Mutating a minibinder against a FlgD Ig-like domain

The target is a FlgD Ig-like domain-containing protein from the Bacteroidota/Chlorobiota group.

Target sequence: MIRPLPPHRASGAATLLLALATAALGACTPPVGVTDFVIVQGYRVSPTFNAFTQPCTIQYSLDEPALVQIRVVRVDPDGNKELVRQITQERRETAGPRTAAWRGVGPSGLFAPQGEYQIELYARLDGSDRTEAWTLTTIMFRS

Starting binder: MSKARLERILSVLEQQRPMLEQALQNEEERLRRAEASDGAGRAAAVAKSAERIEWQREHLADHQKKYEQVKRELERLQ

Predicted starting complex, target first:
């Protein structure tokens, strides 16, 4: 189950959780002194970039090892989210500072249109379905 | 033991909150500008901003839940 954020409807199974008899009332508490989420800090992307001369740089840090994926999306004229590029598939990363980049290319490998994009980062602890999501905007120029 | 980690997490969450609030304010400002525009594409710009506002509001709510979870755990350990 993919839990993109910011979600139009919350992270994960929100609609079914309203209907379920499951522990929506907080029965899934973490062990003492442990959280069920990873902390992503220092999340930053290039606010603008010229795709002909530089990548969009992506920086973040993890407080613990986590499963991370990064993707580029845009919101279409109807308000729907469109996937432009999966920068990384979900993969295990060690704690500490991390970097990635988007070269402004779309799913075909050609440059995407000039304009505004969102860079989404998703992270979760191994064995947890609590996905942390962070989104920042970049503006791509092609000149 | 775990108290120190929870204290660091709480500090990071407190540091993140103003950034999330600013992101929402920026999208609200963008919506106001889109609503005031007169061009072709006005409806698309409004829809885009409205979707992003919804995302930011959900992110703030989730962030508040995390903050409260960590505070409860710290109180239990004190």
């Amino acid at each position: 189950m993919i839990r993109p954020l910011p979600p139009h409807r919350a992270s994960g199974a929100a609609t079914l959780l309203l209907a379920l008899a499951t522990a929506a009332l907080g029965a899934c508490t973490p062990p003492v002194g442990v959280t069920d989420f990873v902390i992503v800090q220092g999340y930053r992307v290039s606010p603008t970039f010229n795709a002909f001369t530089q990548p969009c740089t992506i920086q973040y840090s993890l407080d613990e090892p986590a499963l991370v994926q990064i993707r580029v999306v845009r919101v279409d004229p109807d308000g729907n989210k469109e996937l432009v590029r999966q920068i990384t598939q979900e993969r295990r990363e060690t704690a500490g500072p991390r970097t990635a980049a988007w070269r402004g290319v779309g799913p075909s490998g050609l440059f995407a249109p000039q304009g505004e994009y969102q860079i989404e980062l998703y992270a979760r602890l191994d064995g947890s379905d609590r996905t942390e999501a962070w989104t920042l905007t970049t503006i791509m120029f092609r000149s | 033991m775990s108290k120190a980690r929870l204290e660091r997490i709480l500090s990071v969450l407190e540091q993140q909150r103003p950034m999330l609030e600013q992101a929402l304010q920026n999208e609200e400002e963008r919506l106001r500008r889109a609503e005031a525009s007169d061009g072709a594409g006005r409806a698309a710009a409004v829809a885009k901003s409205a979707e992003r506002i919804e995302w930011q509001r959900e992110h703030l709510a989730d962030h508040q839940k995390k903050y409260e979870q960590v505070k409860r755990e710290l109180e239990r350990l004190q």

Every structure and binding effect here is a computational prediction, not a measurement.

The first mutant changes binder histidine 59 to aspartate, and it underperforms the starting design in silico. His59, on the second helix, hydrogen-bonds to the backbone of target Ala133 and rests against Trp134. A small, charged carboxylate is plausibly a poor replacement beside an aromatic ring, but the mutant cannot be placed reliably on the target, so its contacts are unknown. The starting design remains the incumbent, the best so far.

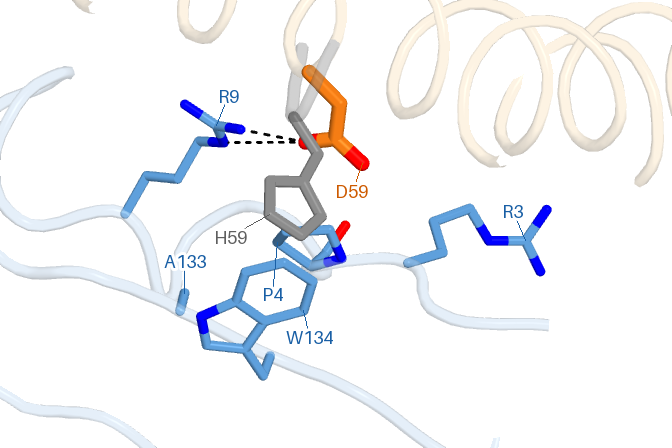
Histidine 59 (gray) to aspartate (orange), with target residues in blue, including Ala133 and Trp134. The close-ups each come from a single predicted structure, whose polar contacts are dashed; a bond that most other predictions lack is treated as absent in the text.

Next come valine 12 to alanine, on the first helix, and lysine 48 to isoleucine, on the second. This mutant is predicted to bind much more tightly and becomes the incumbent. Ala12 keeps valine's contact with target Ile39 but not with Gln41, while Ile48 meets target Val75 as lysine did. The binder shifts, and its Asp62 loses a salt bridge to target Arg130. A branched hydrocarbon probably suits Val75 better than a charged chain, though either mutation could be responsible.

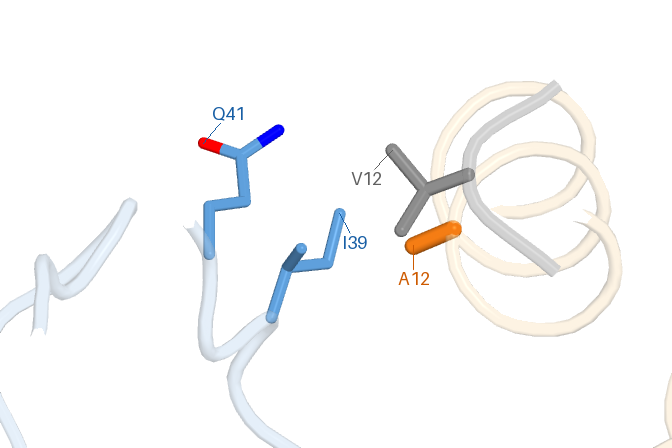
Valine 12 to alanine, with target Ile39 and Gln41.

With glutamate 51 to histidine, the predicted effect is positive, and the mutation is carried forward. Glu51 simply lay against target Val75. His51 hydrogen-bonds to the backbone of target Pro77 and Gly79 and contacts Asp78 and Gly79, while binder Ala47 settles onto Pro77. Binder Gln69 loses a hydrogen bond to target Arg130. The likely advantage is that histidine can donate hydrogen bonds to this acidic turn, which a charged glutamate cannot.

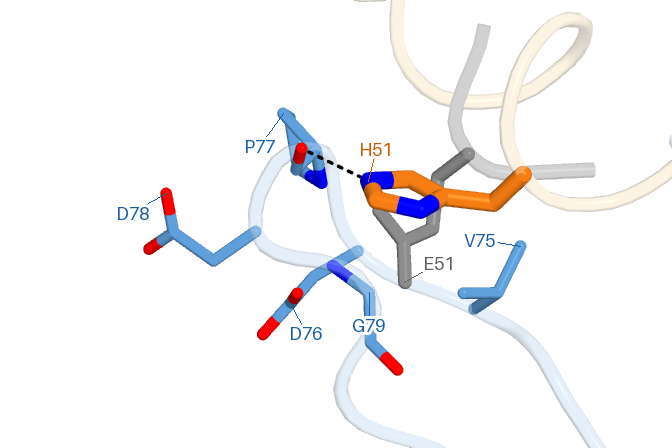
Glutamate 51 to histidine, with target Val75 through Gly79.

Changing arginine 52 to isoleucine gives a mutant predicted to bind more weakly than the incumbent. Both side chains touch target Gln118, but isoleucine trades a salt bridge with Glu116 for contact with Leu136, and the binder moves. In this background, the added packing apparently does not make up for those changes.

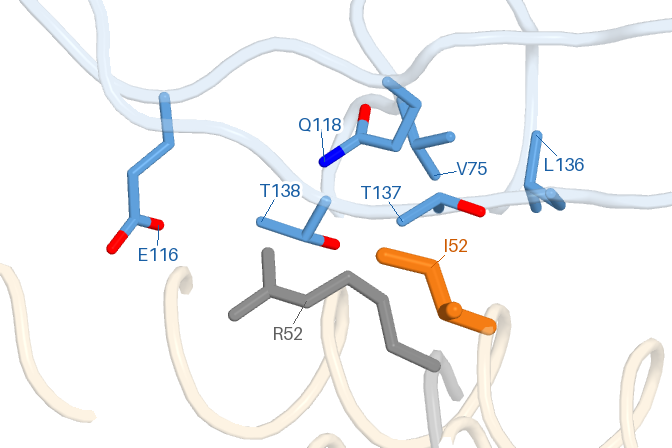
Arginine 52 to isoleucine, with target residues including Glu116, Gln118 and Leu136.

Glutamate 27 to tyrosine, paired with histidine 59 to isoleucine, underperforms in silico. Tyr27, on the first helix, preserves the hydrogen bond to target Thr137. Ile59 has no lasting target contact, and in the shifted complex binder Leu20 also leaves target Trp134. Loosening around that tryptophan is a reasonable suspect, although the mutations are not separated.

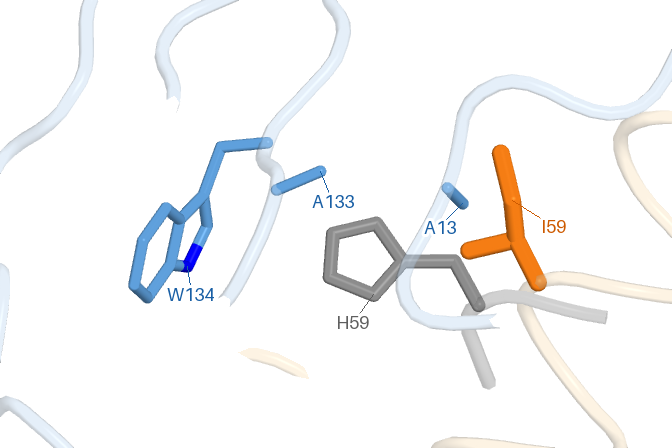
Histidine 59 to isoleucine, with target Ala13, Ala133 and Trp134.

The next mutant combines tryptophan 55 to asparagine, alanine 61 to valine and glutamine 69 to glutamate, all on the second helix. It outperforms the incumbent in silico and replaces it. Trp55 covered target Val75, Lys81 and Gln118, whereas Asn55 only grazes Lys81, and binder His51 now reaches Val75. Position 61 makes no persistent contact either way. Glu69 exchanges contact with target Val34 for a salt bridge to Arg130. That charge pair may help, but credit cannot be assigned to any one mutation.

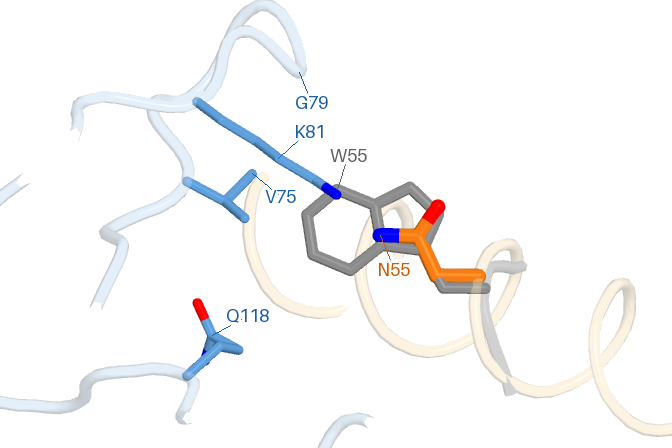
Tryptophan 55 to asparagine, with target Val75, Gly79, Lys81 and Gln118.

For leucine 6 to methionine, alanine 12 to tryptophan and glutamine 16 to isoleucine, the predicted effect is strongly negative. Position 6 only brushes target Val34, before and after. Trp12 touches target Trp134 as well as Ile39, while Ile16 stays on Trp134 but cannot make glutamine's hydrogen bond to the Val40 backbone. The binder shifts, breaking the hydrogen bonds from its Gln15 and Glu27 to target Gln41 and Thr137. Added bulk and a lost polar anchor may together unseat the first helix.

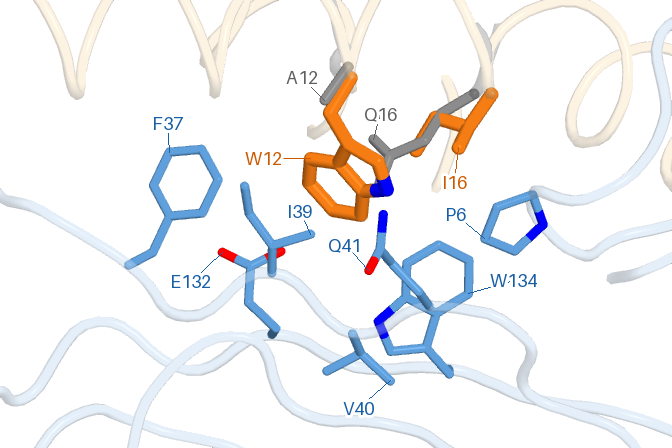
Alanine 12 to tryptophan and glutamine 16 to isoleucine, with the old binder overlaid on the new pose near target Ile39, Val40 and Trp134.

A mutant carrying methionine 1 to leucine, histidine 51 to glutamine and lysine 66 to tryptophan is predicted to bind far more weakly. The binder's N-terminal residue moves from target Thr35 to Val34 and Asp36. Gln51 lacks histidine's backbone hydrogen bonds. Trp66, on the second helix, still touches target Phe37 but cannot form lysine's salt bridge with Glu132, and binder Glu69 parts from target Arg130 as the complex rearranges. Either polar site could account for the drop.

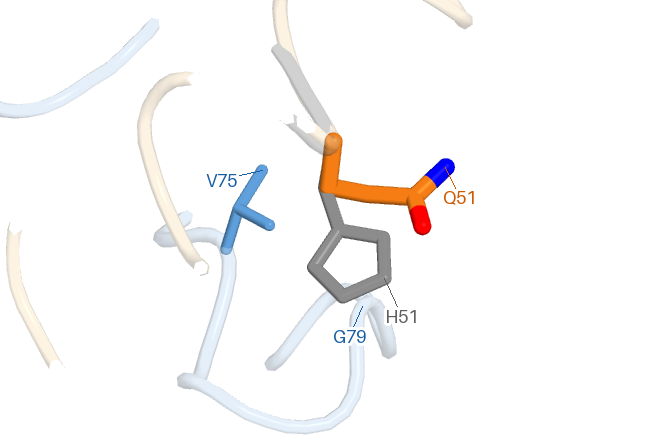
Histidine 51 to glutamine, with the old binder overlaid on the new pose near target Val75 and Gly79.

Glutamine 16 to glutamate together with asparagine 55 to tyrosine has a negative predicted effect. Glu16 stays on target Trp134 and touches Gln41, but its backbone hydrogen bond moves from Val40 to Gly42. Tyr55 lies against target Val75 and Lys81 and bonds to the Gly79 backbone. These richer contacts do not explain the result, though placing a charge in the interface at 16 may carry a cost.

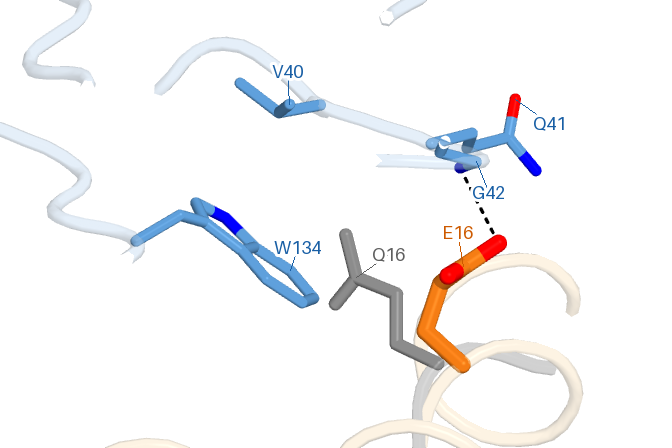
Glutamine 16 to glutamate, with the old binder overlaid on the new pose near target Val40, Gln41, Gly42 and Trp134.

Isoleucine 48 to glutamate, glutamine 56 to tyrosine and histidine 63 to asparagine together underperform by a wide margin in silico. Ile48 sat against target Val75, Asp76 and Pro77. Glu48 abandons that patch and lies near target Glu116, where like charges should repel. Tyr56 loses glutamine's hydrogen bond to the backbone of target Thr135, and position 63 has no stable contact in either form. The changes at 48 and 56 are both plausible causes.

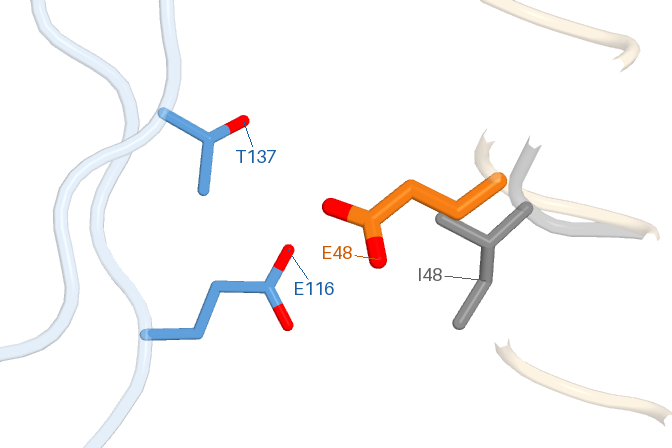
Isoleucine 48 to glutamate, with the old binder overlaid on the new pose near target Glu116 and Thr137.

With isoleucine 48 to leucine, histidine 51 to lysine and lysine 66 to tryptophan, predicted binding is much weaker. No trustworthy binding arrangement emerges, so the new contacts cannot be read. The original residues held the target's Val75 to Gly79 stretch and its Phe37 and Glu132, and disturbing both regions at once may be too much.

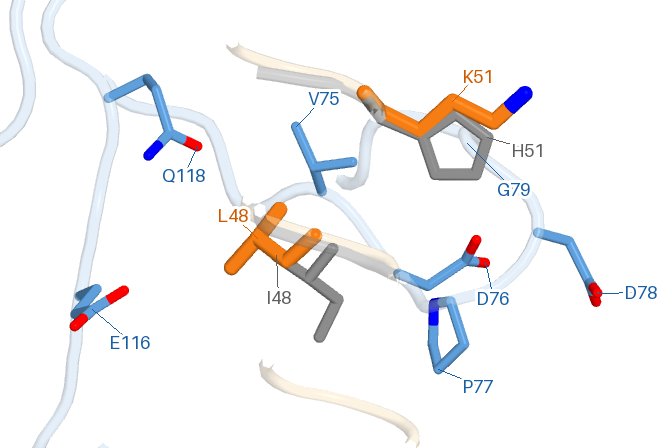
Histidine 51 to lysine and isoleucine 48 to leucine, overlaid on the incumbent's pose near target Val75 through Gly79.

Pairing isoleucine 48 to leucine with glutamate 69 to phenylalanine has a large negative predicted effect. Leu48 touches the same target residues as isoleucine. Phe69 gives up the salt bridge with target Arg130 for contact with Val34, while binder Val70 and Glu73 come away from target Phe37 and Val34. The contacts point toward position 69, but a poorer fit of leucine is not excluded.

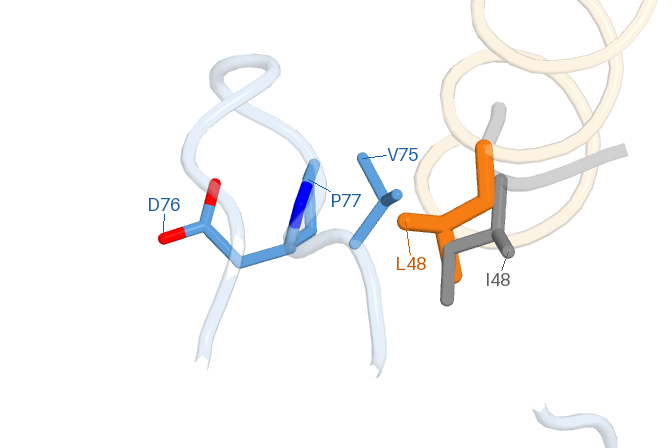
Isoleucine 48 to leucine, with target Val75, Asp76 and Pro77.

Glutamine 15 to glutamate is essentially neutral in silico, so the incumbent stays. Either side chain hydrogen-bonds from the first helix to target Gln41, consistent with both being able to accept a bond from its amide.

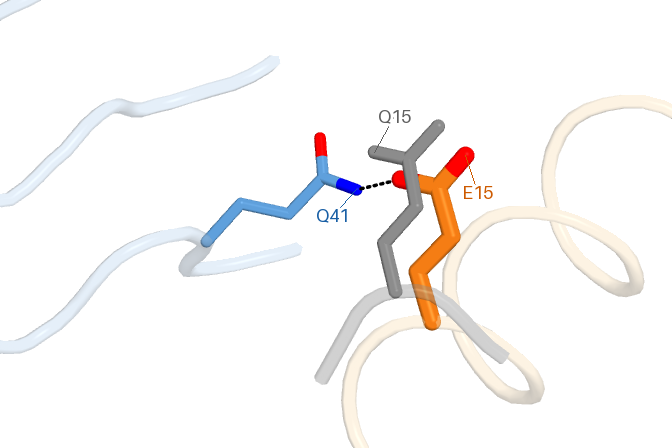
Glutamine 15 to glutamate, with target Gln41.

The mutant with asparagine 55 to glycine and lysine 66 to tryptophan is predicted to bind much more weakly. Gly55 loses the slight contact with target Lys81, and glycine tends to destabilize helices. Trp66 leaves target Phe37 and Glu132 for Thr35, Arg130 and Trp134. The binder shifts, and its Gln15, Leu20 and Glu27 lose their target partners. Tryptophan at 66 again accompanies a large drop, though always alongside other mutations.

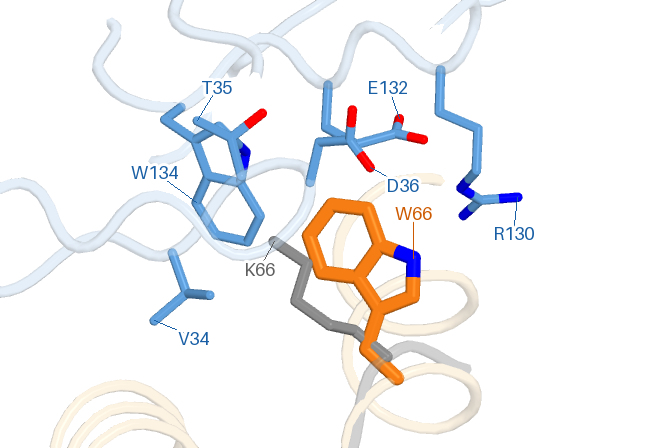
Lysine 66 to tryptophan, with the old binder overlaid on the new pose near target Thr35, Arg130, Glu132 and Trp134.

Arginine 52 to isoleucine, now made in the current incumbent, leaves predicted binding about the same and is not kept. The salt bridge to target Glu116 again disappears, but this time Ile52 touches target Val75 along with Gln118, while binder His51 leaves Val75. Replacing the bulky Trp55 may have opened that option, so the value of this arginine seems to depend on its neighbors.

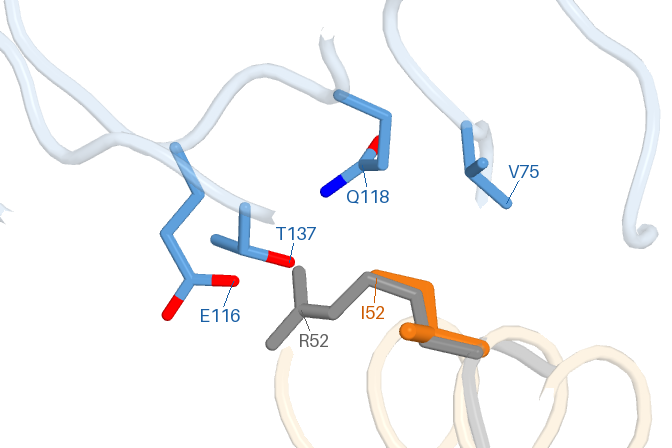
Arginine 52 to isoleucine, with target Val75, Glu116, Gln118 and Thr137.

On its own, lysine 66 to isoleucine underperforms in silico. Isoleucine retains contact with target Phe37 but loses Glu132, and binder Glu69 and Val70 disengage from target Arg130 and Phe37. Lysine probably fits because it offers both a hydrocarbon stem for the ring and a positive tip for the acid.

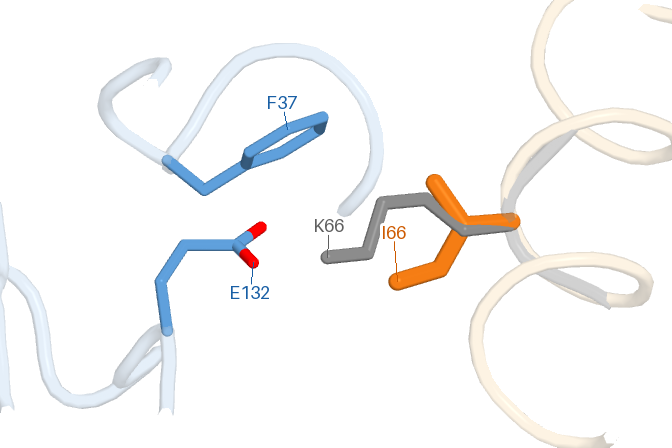
Lysine 66 to isoleucine, with the old binder overlaid on the new pose near target Phe37 and Glu132.

For methionine 19 to arginine plus isoleucine 48 to phenylalanine, the predicted effect is sharply negative. Met19, on the first helix, rested on target Gly42, which arginine hardly reaches, and binder Gln15 loses its bond to target Gln41. Phe48 keeps target Asp76 and Pro77 but swaps Val75 for Glu116. The ring may be too large for this spot, or the harm may come from position 19.

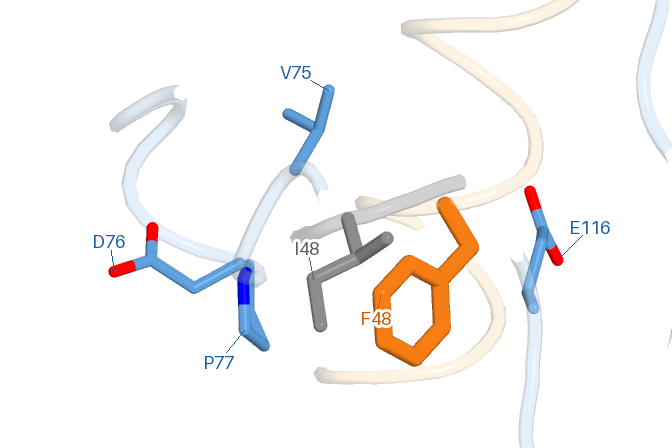
Isoleucine 48 to phenylalanine, with target Val75, Asp76, Pro77 and Glu116.

Glutamate 27 to aspartate is predicted to bind far more weakly. Asp27 loses the hydrogen bond to target Thr137, and the binder shifts, with its Arg30 leaving Thr137 and its Gln15 leaving Gln41. New interactions from binder Arg30 to target Glu116 and binder Arg52 to target Thr137 do not compensate. Since the charge is unchanged and the longer tyrosine kept the bond, reach is the likely issue.

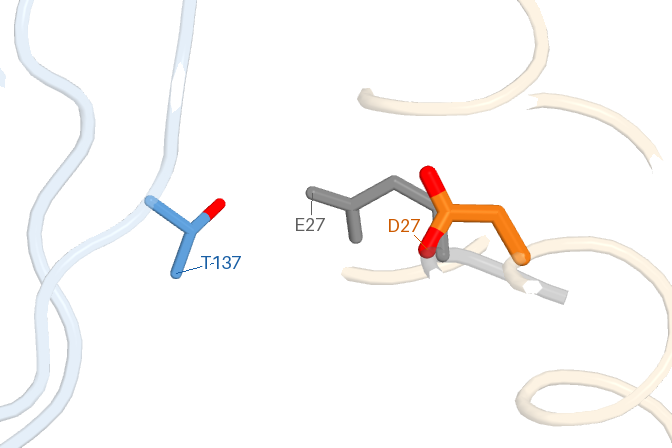
Glutamate 27 to aspartate, with target Thr137.

The best design overall carries valine 12 to alanine, lysine 48 to isoleucine, glutamate 51 to histidine, tryptophan 55 to asparagine, alanine 61 to valine and glutamine 69 to glutamate. It is predicted to bind much more tightly than the starting binder, with a confidently modelled interface.

Final binder: MSKARLERILSALEQQRPMLEQALQNEEERLRRAEASDGAGRAAAVAISAHRIENQREHLVDHQKKYEEVKRELERLQ

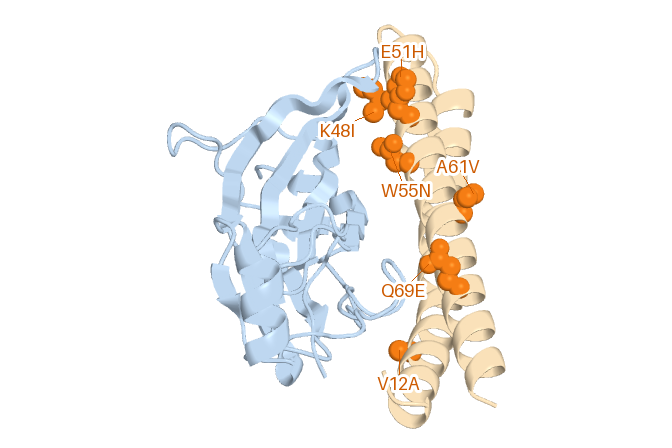
The whole final complex, with the target in pale blue, the binder in pale orange and side chains that differ from the start as orange spheres.

Against this target, the predictions favor several features with direct support from single mutations. Binder His51 donates hydrogen bonds to the target's Pro77 to Gly79 turn, and His59 meets target Ala133 and Trp134. Glu27 is long enough to reach target Thr137, and Lys66 serves both target Phe37 and Glu132.

Combined mutations point, less firmly, to a small residue at 12 against target Ile39, glutamine at 16 for the target's Val40 backbone, isoleucine at 48 on target Val75 and Pro77, and glutamate at 69 opposite target Arg130. Position 15 tolerates glutamate, 52 tolerates isoleucine in the final background, and 55 does not need an aromatic ring. The predictions argue against aspartate at 27 or 59 and against removing the positive charge at 66. More tentatively, they disfavor an acid at 48 and bulky aromatics at 12, 48, 66 or 69.